Recognition of an RlpA-like double-psi beta-barrel protein by an antibody Fv

The target is an RlpA-like double-psi beta-barrel domain-containing protein from Agaricomycetes, a class of fungi. The binder is an antibody Fv, made of VH and VL.

Target sequence: MSSHFSHFTLQLIVPLAGLGACGIVNKDTDYIAAVSHLLFDNYPGYKGGNPNNNPMCGRKVTATYKGKSVTVALTDRCEGCAVTDLDFSPSAFNQLADFALGRLSGVTWVWN

Starting design: VH: QVQLQESGAEVMKPGASVKISCKATGYDFTEYDMEWMKQRPGGGLEYIGEIYPGLGLTYYNEKFKGKATFTADTSSNTAYMQLSSLTSEDSAVYYCARVSSEDEYWGQGTTLTVSS VL: DIELTQSPATLSVTPGDSVSLSCRASQSVGDRLHWYQQKSHEPPRLLIKYANLLESGIPSRFSGSGSGTDFTLSINSVETEDFGMYFCGQKKSRPHTFGGGTKLEIK

Structures and outcomes alike were computed; nothing here was measured at the bench. Numbering is sequential along each chain.

The site joins a greasy patch to a charged one. On the target, Met1, Phe5, Leu38 and Leu39 offer oily surface, with His7 and His37 nearby. Asp85, Asp87 and Arg103 supply charge, and the loop from Glu79 to Thr84 exposes backbone. In the starting model, VH covered mostly the oily side, and VL mostly the charged side and the Glu79 loop. Each candidate below was built on the best design so far.

1. The first candidate put lysine in place of VH Leu55, in CDR-H2, and leucine in place of VL Tyr50, in CDR-L2. Leu55 had packed against target Met1, and Tyr50 against target Arg103. Predicted affinity decreased greatly, and the starting design stood. The model gave no dependable placement for the pair, so new contacts cannot be read. One plausible cause is that lysine brought a charge to an oily neighbor, though the swaps were not separated.

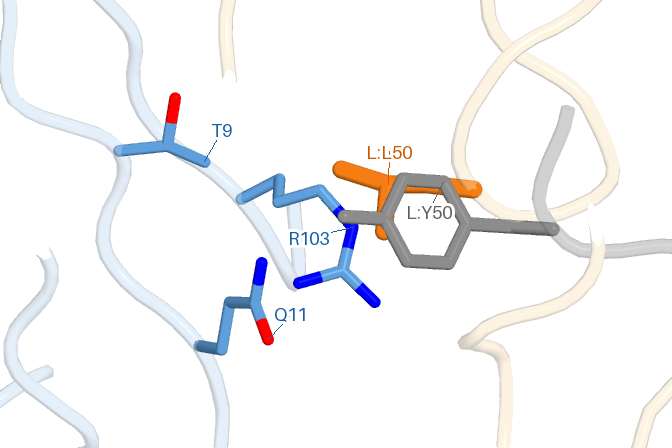
Leucine (orange) in place of VL Tyr50 (gray), near target Thr9, Gln11 and Arg103 (blue). Dashes in these pictures mark polar contacts in a single prediction; the text counts only contacts that most of the models share.

2. Next came glycine in place of VH Glu50, in CDR-H2, and serine in place of VL Arg32, in CDR-L1. Glu50 had packed on target Leu38. Arg32 had done more: a salt bridge with target Asp87 and hydrogen bonds to Gln11 and the backbone of Gly80, despite lying close to the like-charged Arg103. The pair was expected to hurt binding badly and was set aside. No reliable new contacts emerged. Serine is too short and uncharged to replace the salt bridge, which may account for part of the loss.

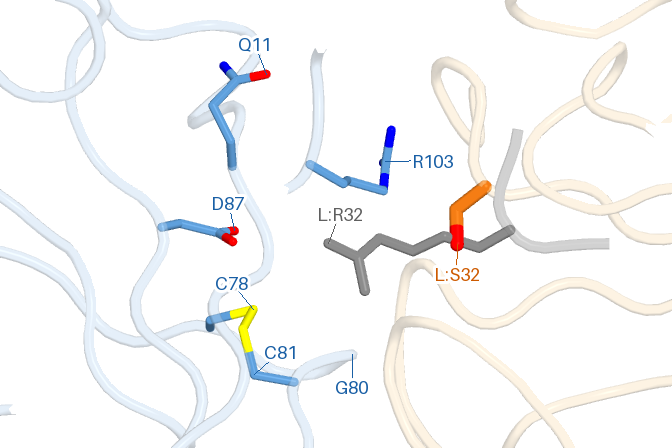
Serine in place of VL Arg32, with target Gln11, Cys78, Gly80, Cys81, Asp87 and Arg103.

3. This candidate carried three swaps: threonine for VH Tyr52 and glutamine for VH Tyr59, both in CDR-H2, and isoleucine for VL Arg94, in CDR-L3. Tyr52 had packed on target Phe5, Val83 and Thr84, and Tyr59 on His37. Arg94 had packed on and hydrogen-bonded to His37, and also bonded to the backbone of Glu79 and Cys81. Predicted affinity fell steeply, and the best design so far was unchanged. The modelled interface was too uncertain to interpret. The loss of two aromatic rings from VH is a reasonable suspect, but the trio cannot be untangled.

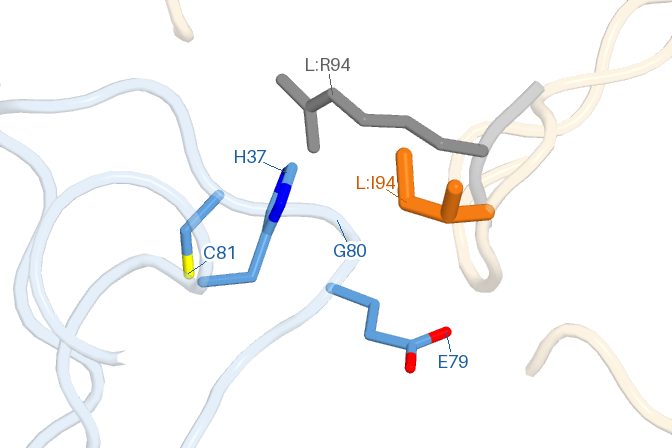
Isoleucine in place of VL Arg94, with target His37, Glu79, Gly80 and Cys81.

4. Here leucine replaced VH Glu31 in CDR-H1, threonine replaced VH Leu57 in CDR-H2, and threonine replaced VH Ser101 in CDR-H3. Glu31 had met target His7 through packing and a hydrogen bond; Leu57 had packed on Leu38 and Asn42; Ser101 had touched Thr9 and bonded to Asp85. The result was a large predicted loss, so none was kept. No trustworthy arrangement was available. Threonine at 57 is smaller and more polar than leucine, perhaps a poorer match for Leu38.

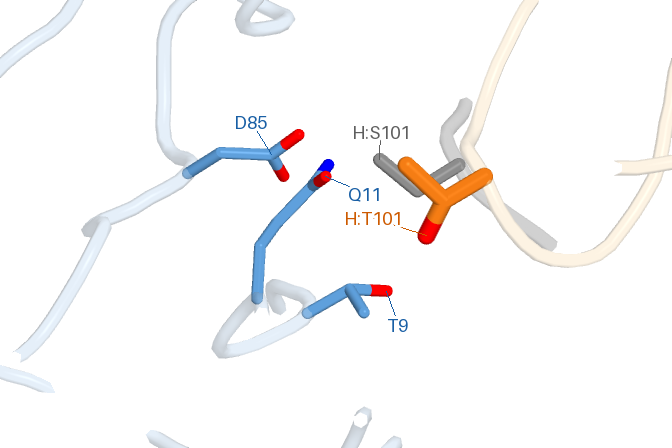
Threonine in place of VH Ser101, laid onto the earlier design's pose, with target Thr9, Gln11 and Asp85.

5. Two CDR-H2 swaps, leucine for VH Tyr52 and methionine for VH Leu57, were joined by phenylalanine for VL Tyr50. Tyr52 had covered target Phe5, Val83 and Thr84, Leu57 had packed on Leu38 and Asn42, and Tyr50 had lain against Arg103. The candidate was predicted to bind far more weakly and was dropped. Its new contacts could not be placed with confidence. All three replacements are oily, so greasiness alone was evidently not enough; the missing ring at 52 may have mattered.

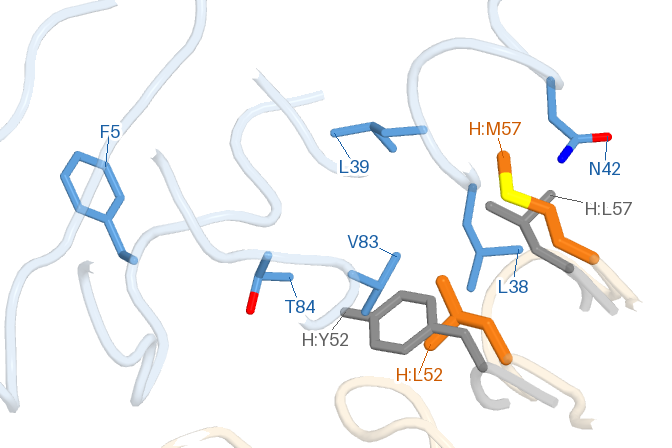
Methionine in place of VH Leu57 and leucine in place of VH Tyr52, with target Phe5, Leu38, Leu39, Asn42, Val83 and Thr84.

6. Glutamate then took the place of VH Leu57, and arginine that of VH Glu102 in CDR-H3. Leu57 had rested on target Leu38 and Asn42, while Glu102 had packed on and hydrogen-bonded to Ser105. Computed binding worsened greatly, leaving the best design so far as it was. No firm picture of the altered contacts was obtained. A charged glutamate facing oily Leu38 is one likely problem, though the charge reversal at 102 could equally have contributed.

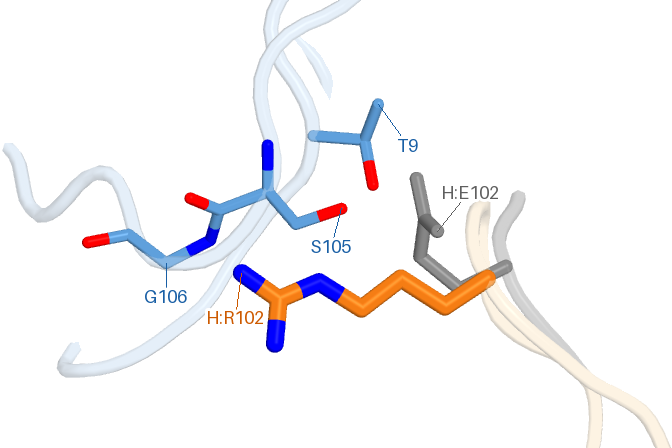
Arginine in place of VH Glu102, laid onto the earlier design's pose, with target Thr9, Ser105 and Gly106.

7. Three loops changed together: tryptophan for VH Tyr32 in CDR-H1, arginine for VH Ser101 in CDR-H3, and glycine for VL Ser93 in CDR-L3. Tyr32 had packed on and hydrogen-bonded to target His7, Ser101 had met Thr9 and Asp85, and Ser93 had packed on Glu79. The trio was expected to hurt severely, and it was not carried forward. The modelling left the new contacts unresolved. Tryptophan's extra bulk may have fitted poorly, but nothing here isolates it.

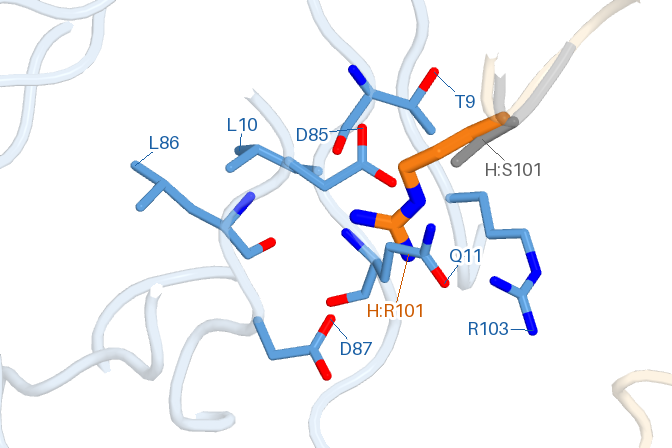
Arginine in place of VH Ser101, laid onto the earlier design's pose, with target Thr9, Leu10, Gln11, Asp85, Leu86, Asp87 and Arg103.

8. Leucine replaced VH Asp33 in CDR-H1, and tyrosine replaced both VH Glu50 and VH Leu57 in CDR-H2. Asp33 had packed on target Val83 and bonded to its backbone; Glu50 had packed on Leu38, and Leu57 on Leu38 and Asn42. Predicted affinity dropped by a large margin, and all three swaps were discarded. No usable contacts could be assigned. Leucine's side chain cannot hydrogen-bond to the Val83 backbone, a probable part of the cost.

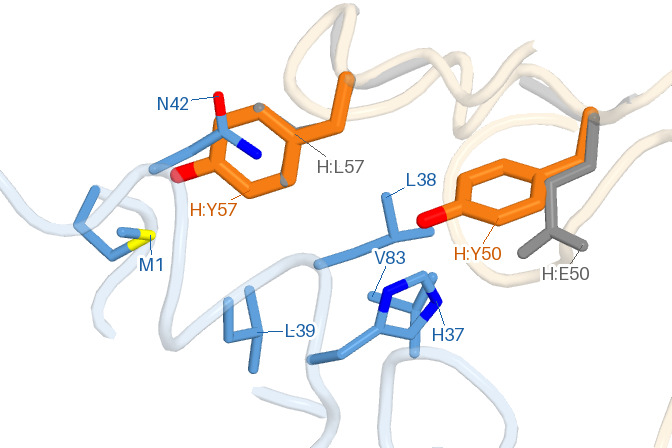
Tyrosine in place of VH Leu57 and VH Glu50, laid onto the earlier design's pose, with target Met1, His37, Leu38, Leu39, Asn42 and Val83.

9. Arginine replaced VH Tyr59, asparagine replaced VL Ser93, and leucine replaced VL Arg94. Tyr59 had packed on target His37, Ser93 on Glu79, and Arg94 had bonded to His37 and to the backbone of Glu79 and Cys81. Predicted affinity increased clearly, and all three swaps were carried forward. Arg59 now packed on and bonded to His37 and paired with Asp41, though close to like-charged Arg77. Leu94 packed on His37 and Glu79, with its own backbone bonded to Glu79, while Asn93 made only slight contact with Glu79. An oily residue at VL 94 may suit this packing, but the credit cannot be divided.

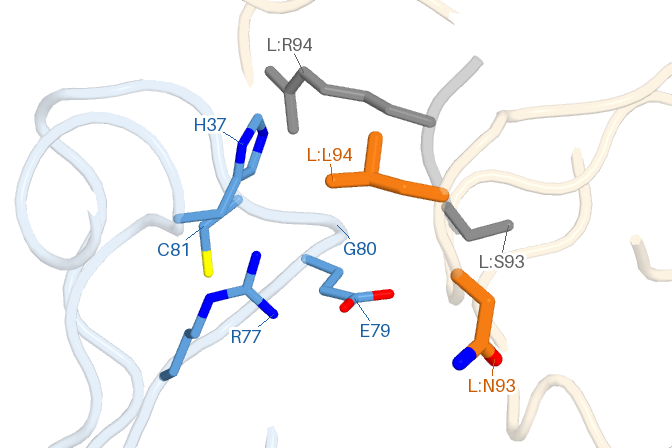
Leucine in place of VL Arg94 and asparagine in place of VL Ser93, with target His37, Arg77, Glu79, Gly80 and Cys81.

10. Phenylalanine replaced VH Leu55 and VL Tyr50, while glutamate replaced VL Leu94. In the updated design, Leu55 packed on target Phe5, Tyr50 on Arg103, and Leu94 on His37 and Glu79. The candidate was predicted to be far worse and was rejected. Phe55 moved to Met1 and Ser2, and Phe50 still packed on Arg103. Glu94 kept its packing and gained a salt bridge with Arg77, but sat near the like-charged Glu79. That repulsion may have hurt, yet these contacts do not fully explain so large a loss.

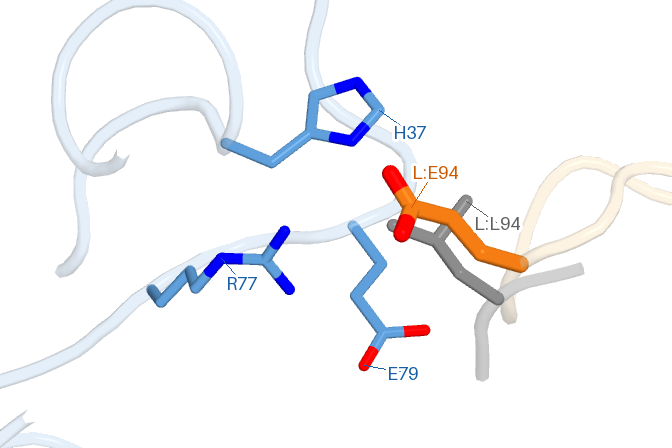
Glutamate in place of VL Leu94, with target His37, Arg77 and Glu79.

11. Arginine came in for VH Ser101, and serine for VL Asn93. Ser101 had only grazed target Thr9, Leu10 and Asp85, and Asn93 had made equally light contact with Glu79. Even so, a large drop in affinity was predicted, and the best design so far was retained. No dependable contacts were modelled for either newcomer. The earlier contacts were too slight to explain the result.

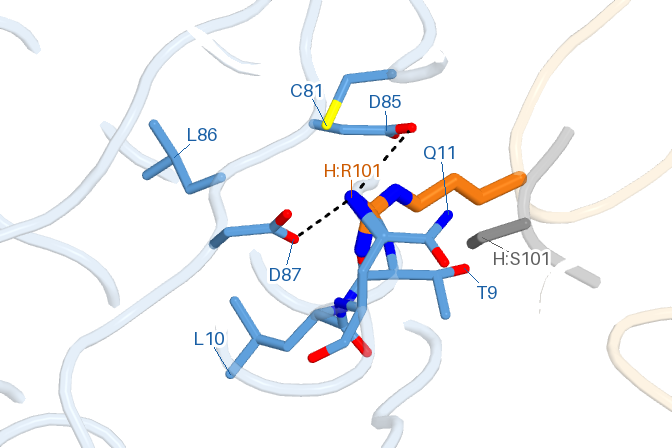
Arginine in place of VH Ser101, with target Thr9, Leu10, Gln11, Cys81, Asp85, Leu86 and Asp87.

12. Glutamate replaced VH Asp33, asparagine replaced VH Tyr52, and glutamine replaced VL Tyr50. Asp33 had packed on target Ala82 and Val83 and bonded to the Val83 backbone; Tyr52 had packed on Phe5 and Val83, and Tyr50 on Arg103. The set was expected to hurt greatly, so it was abandoned. The new interface remained unclear. Asparagine offers no ring to cover Phe5, which is one possible reason.

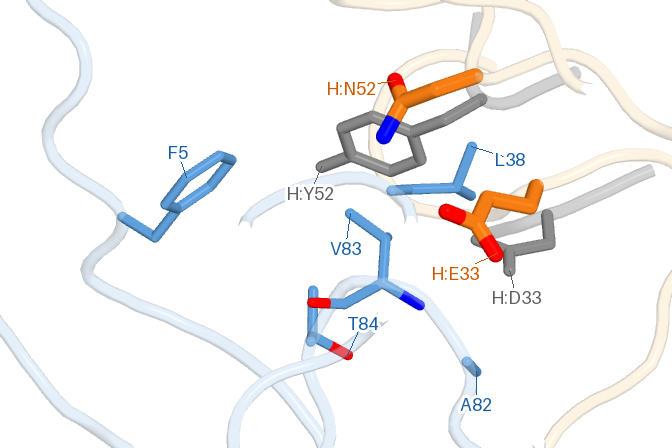
Glutamate in place of VH Asp33 and asparagine in place of VH Tyr52, laid onto the earlier design's pose, with target Phe5, Leu38, Ala82, Val83 and Thr84.

13. Tyrosine was tried for VH Asp33 together with glutamate for VL Arg32. Asp33 had the same contacts as before, and Arg32 held target Asp87 by a salt bridge and bonded to the Gly80 backbone. Computed affinity fell sharply, and neither swap was kept. The model offered no reliable pose to examine. Glutamate would turn attraction to Asp87 into repulsion, a likely contributor.

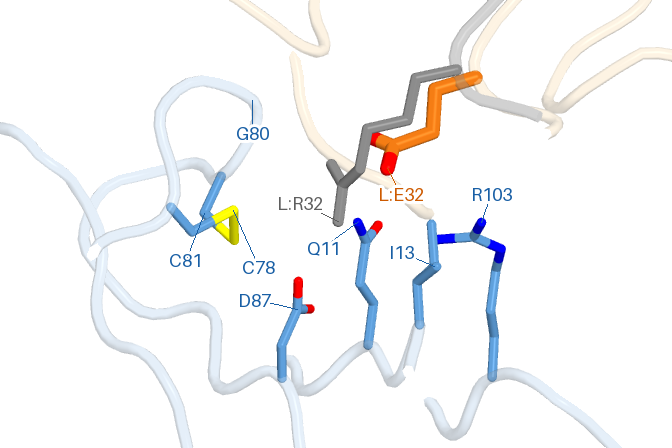
Glutamate in place of VL Arg32, laid onto the earlier design's pose, with target Gln11, Ile13, Cys78, Gly80, Cys81, Asp87 and Arg103.

14. Phenylalanine replaced VH Leu55, and tyrosine replaced VH Arg59, restoring the starting residue there. Leu55 had packed on target Phe5; Arg59 had engaged His37 and Asp41 while crowding Arg77. The pair was expected to help, by a clear margin, and both swaps joined the best design so far. Phe55 packed on Phe5 and Leu39, and Tyr59 on His37. Removing the like charge near Arg77 may have outweighed losing the pairing with Asp41.

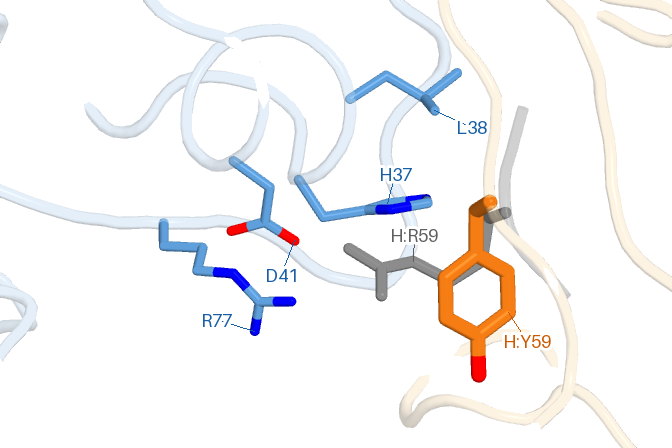
Tyrosine in place of VH Arg59, with target His37, Leu38, Asp41 and Arg77.

15. Aspartate replaced VL Tyr50, and methionine replaced VL Leu94. Tyr50 had packed on target Arg103, and Leu94 on His37 and Glu79, with a backbone bond to Glu79. A large predicted loss followed, and the design reverted. No confident contacts were available for either residue. Aspartate's charge is opposite to that of Arg103, so simple charge matching does not explain the failure.

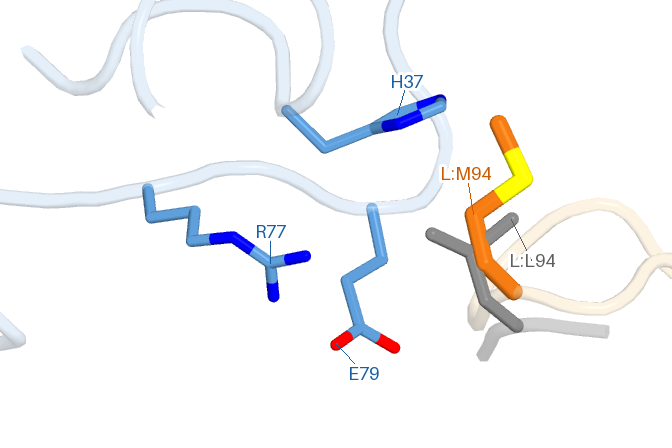
Methionine in place of VL Leu94, laid onto the earlier design's pose, with target His37, Arg77 and Glu79.

16. Valine replaced VH Leu57, aspartate replaced VH Tyr59, and arginine replaced VL Lys92 in CDR-L3. Leu57 had packed on target Leu38 and Asn42, Tyr59 on His37, and Lys92 had lightly touched Glu79 and Gly80. Predicted affinity decreased, plainly but less drastically than in many candidates, and the swaps were dropped. Val57 and Arg92 kept their predecessors' contacts. Asp59 still packed on His37 but lay near like-charged Asp41, a plausible source of the penalty.

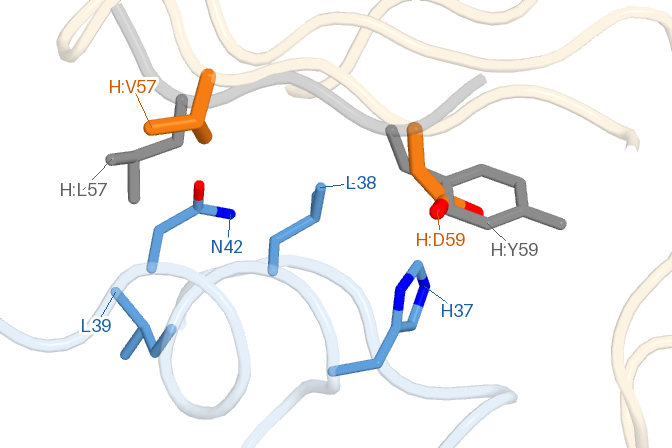
Valine in place of VH Leu57 and aspartate in place of VH Tyr59, with target His37, Leu38, Leu39 and Asn42.

17. Leucine replaced VH Phe55, arginine replaced VH Ser101, and isoleucine replaced VL Leu94. Phe55 had packed on target Phe5 and Leu39, Ser101 had barely met Asp85, and Leu94 had packed on His37 and Glu79. Predicted affinity increased clearly, and all three were adopted. Leu55 packed on Met1 and Phe5, and Ile94 preserved Leu94's contacts. Arg101 packed on Thr9 and formed salt bridges with Asp85 and Asp87; this opposite-charge pairing probably helped, although the swaps were not tested apart.

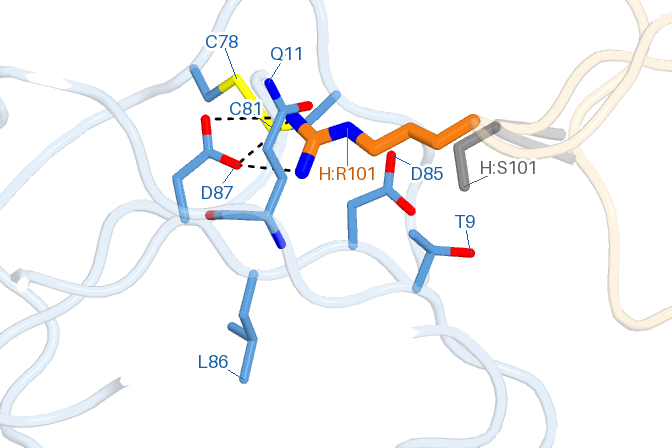
Arginine in place of VH Ser101, with target Thr9, Gln11, Cys78, Cys81, Asp85, Leu86 and Asp87.

That last candidate was the best overall, with a large predicted gain over the start. It differs from the start at three positions: VH Arg101, VL Asn93 and VL Ile94.

Final design: VH: QVQLQESGAEVMKPGASVKISCKATGYDFTEYDMEWMKQRPGGGLEYIGEIYPGLGLTYYNEKFKGKATFTADTSSNTAYMQLSSLTSEDSAVYYCARVSREDEYWGQGTTLTVSS VL: DIELTQSPATLSVTPGDSVSLSCRASQSVGDRLHWYQQKSHEPPRLLIKYANLLESGIPSRFSGSGSGTDFTLSINSVETEDFGMYFCGQKKNIPHTFGGGTKLEIK

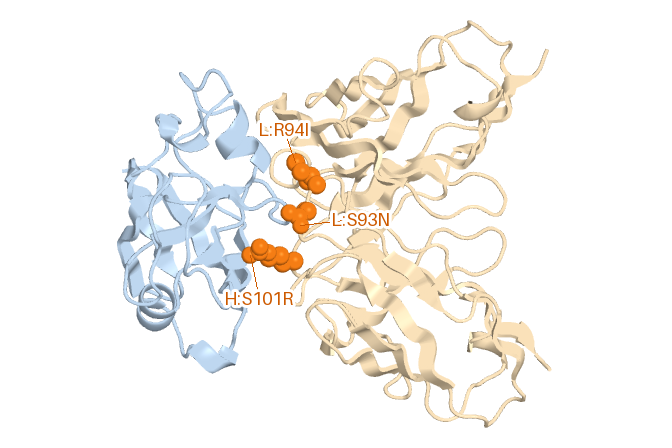
The whole final complex, with the target in pale blue, the binder in pale orange, and the side chains that differ from the start as orange spheres.

What this target wants from a binder

The predictions favor an oily VH edge. Leucine at VH 55 and 57 suits target Met1, Phe5 and Leu38; phenylalanine at 55 was also tolerated in one improved design. Tyrosine at VH 52 and 59 covers Phe5 and His37. Every replacement at 52 fell within a losing set. At 59, arginine appeared in one improvement, but tyrosine returned in the next.

Charge must be placed by neighbor. VL Arg32 faces target Asp87, and both serine and glutamate there accompanied large losses. VH Asp33 reaches the Val83 backbone, and no substitute appeared in a winning set. VH Arg101 can pair with Asp85 and Asp87, but it failed in two earlier combinations, so its value seems to depend on its surroundings.

At VL 94, leucine or isoleucine is favored beside His37 and Glu79, though isoleucine also appeared in one losing set. VL Tyr50 is best left alone: even phenylalanine came only with losses.

The predictions advise against acids near Asp41, Glu79 or Asp87, and against charge facing the leucine patch. Because most swaps were made together, these are leanings for each position, not proofs.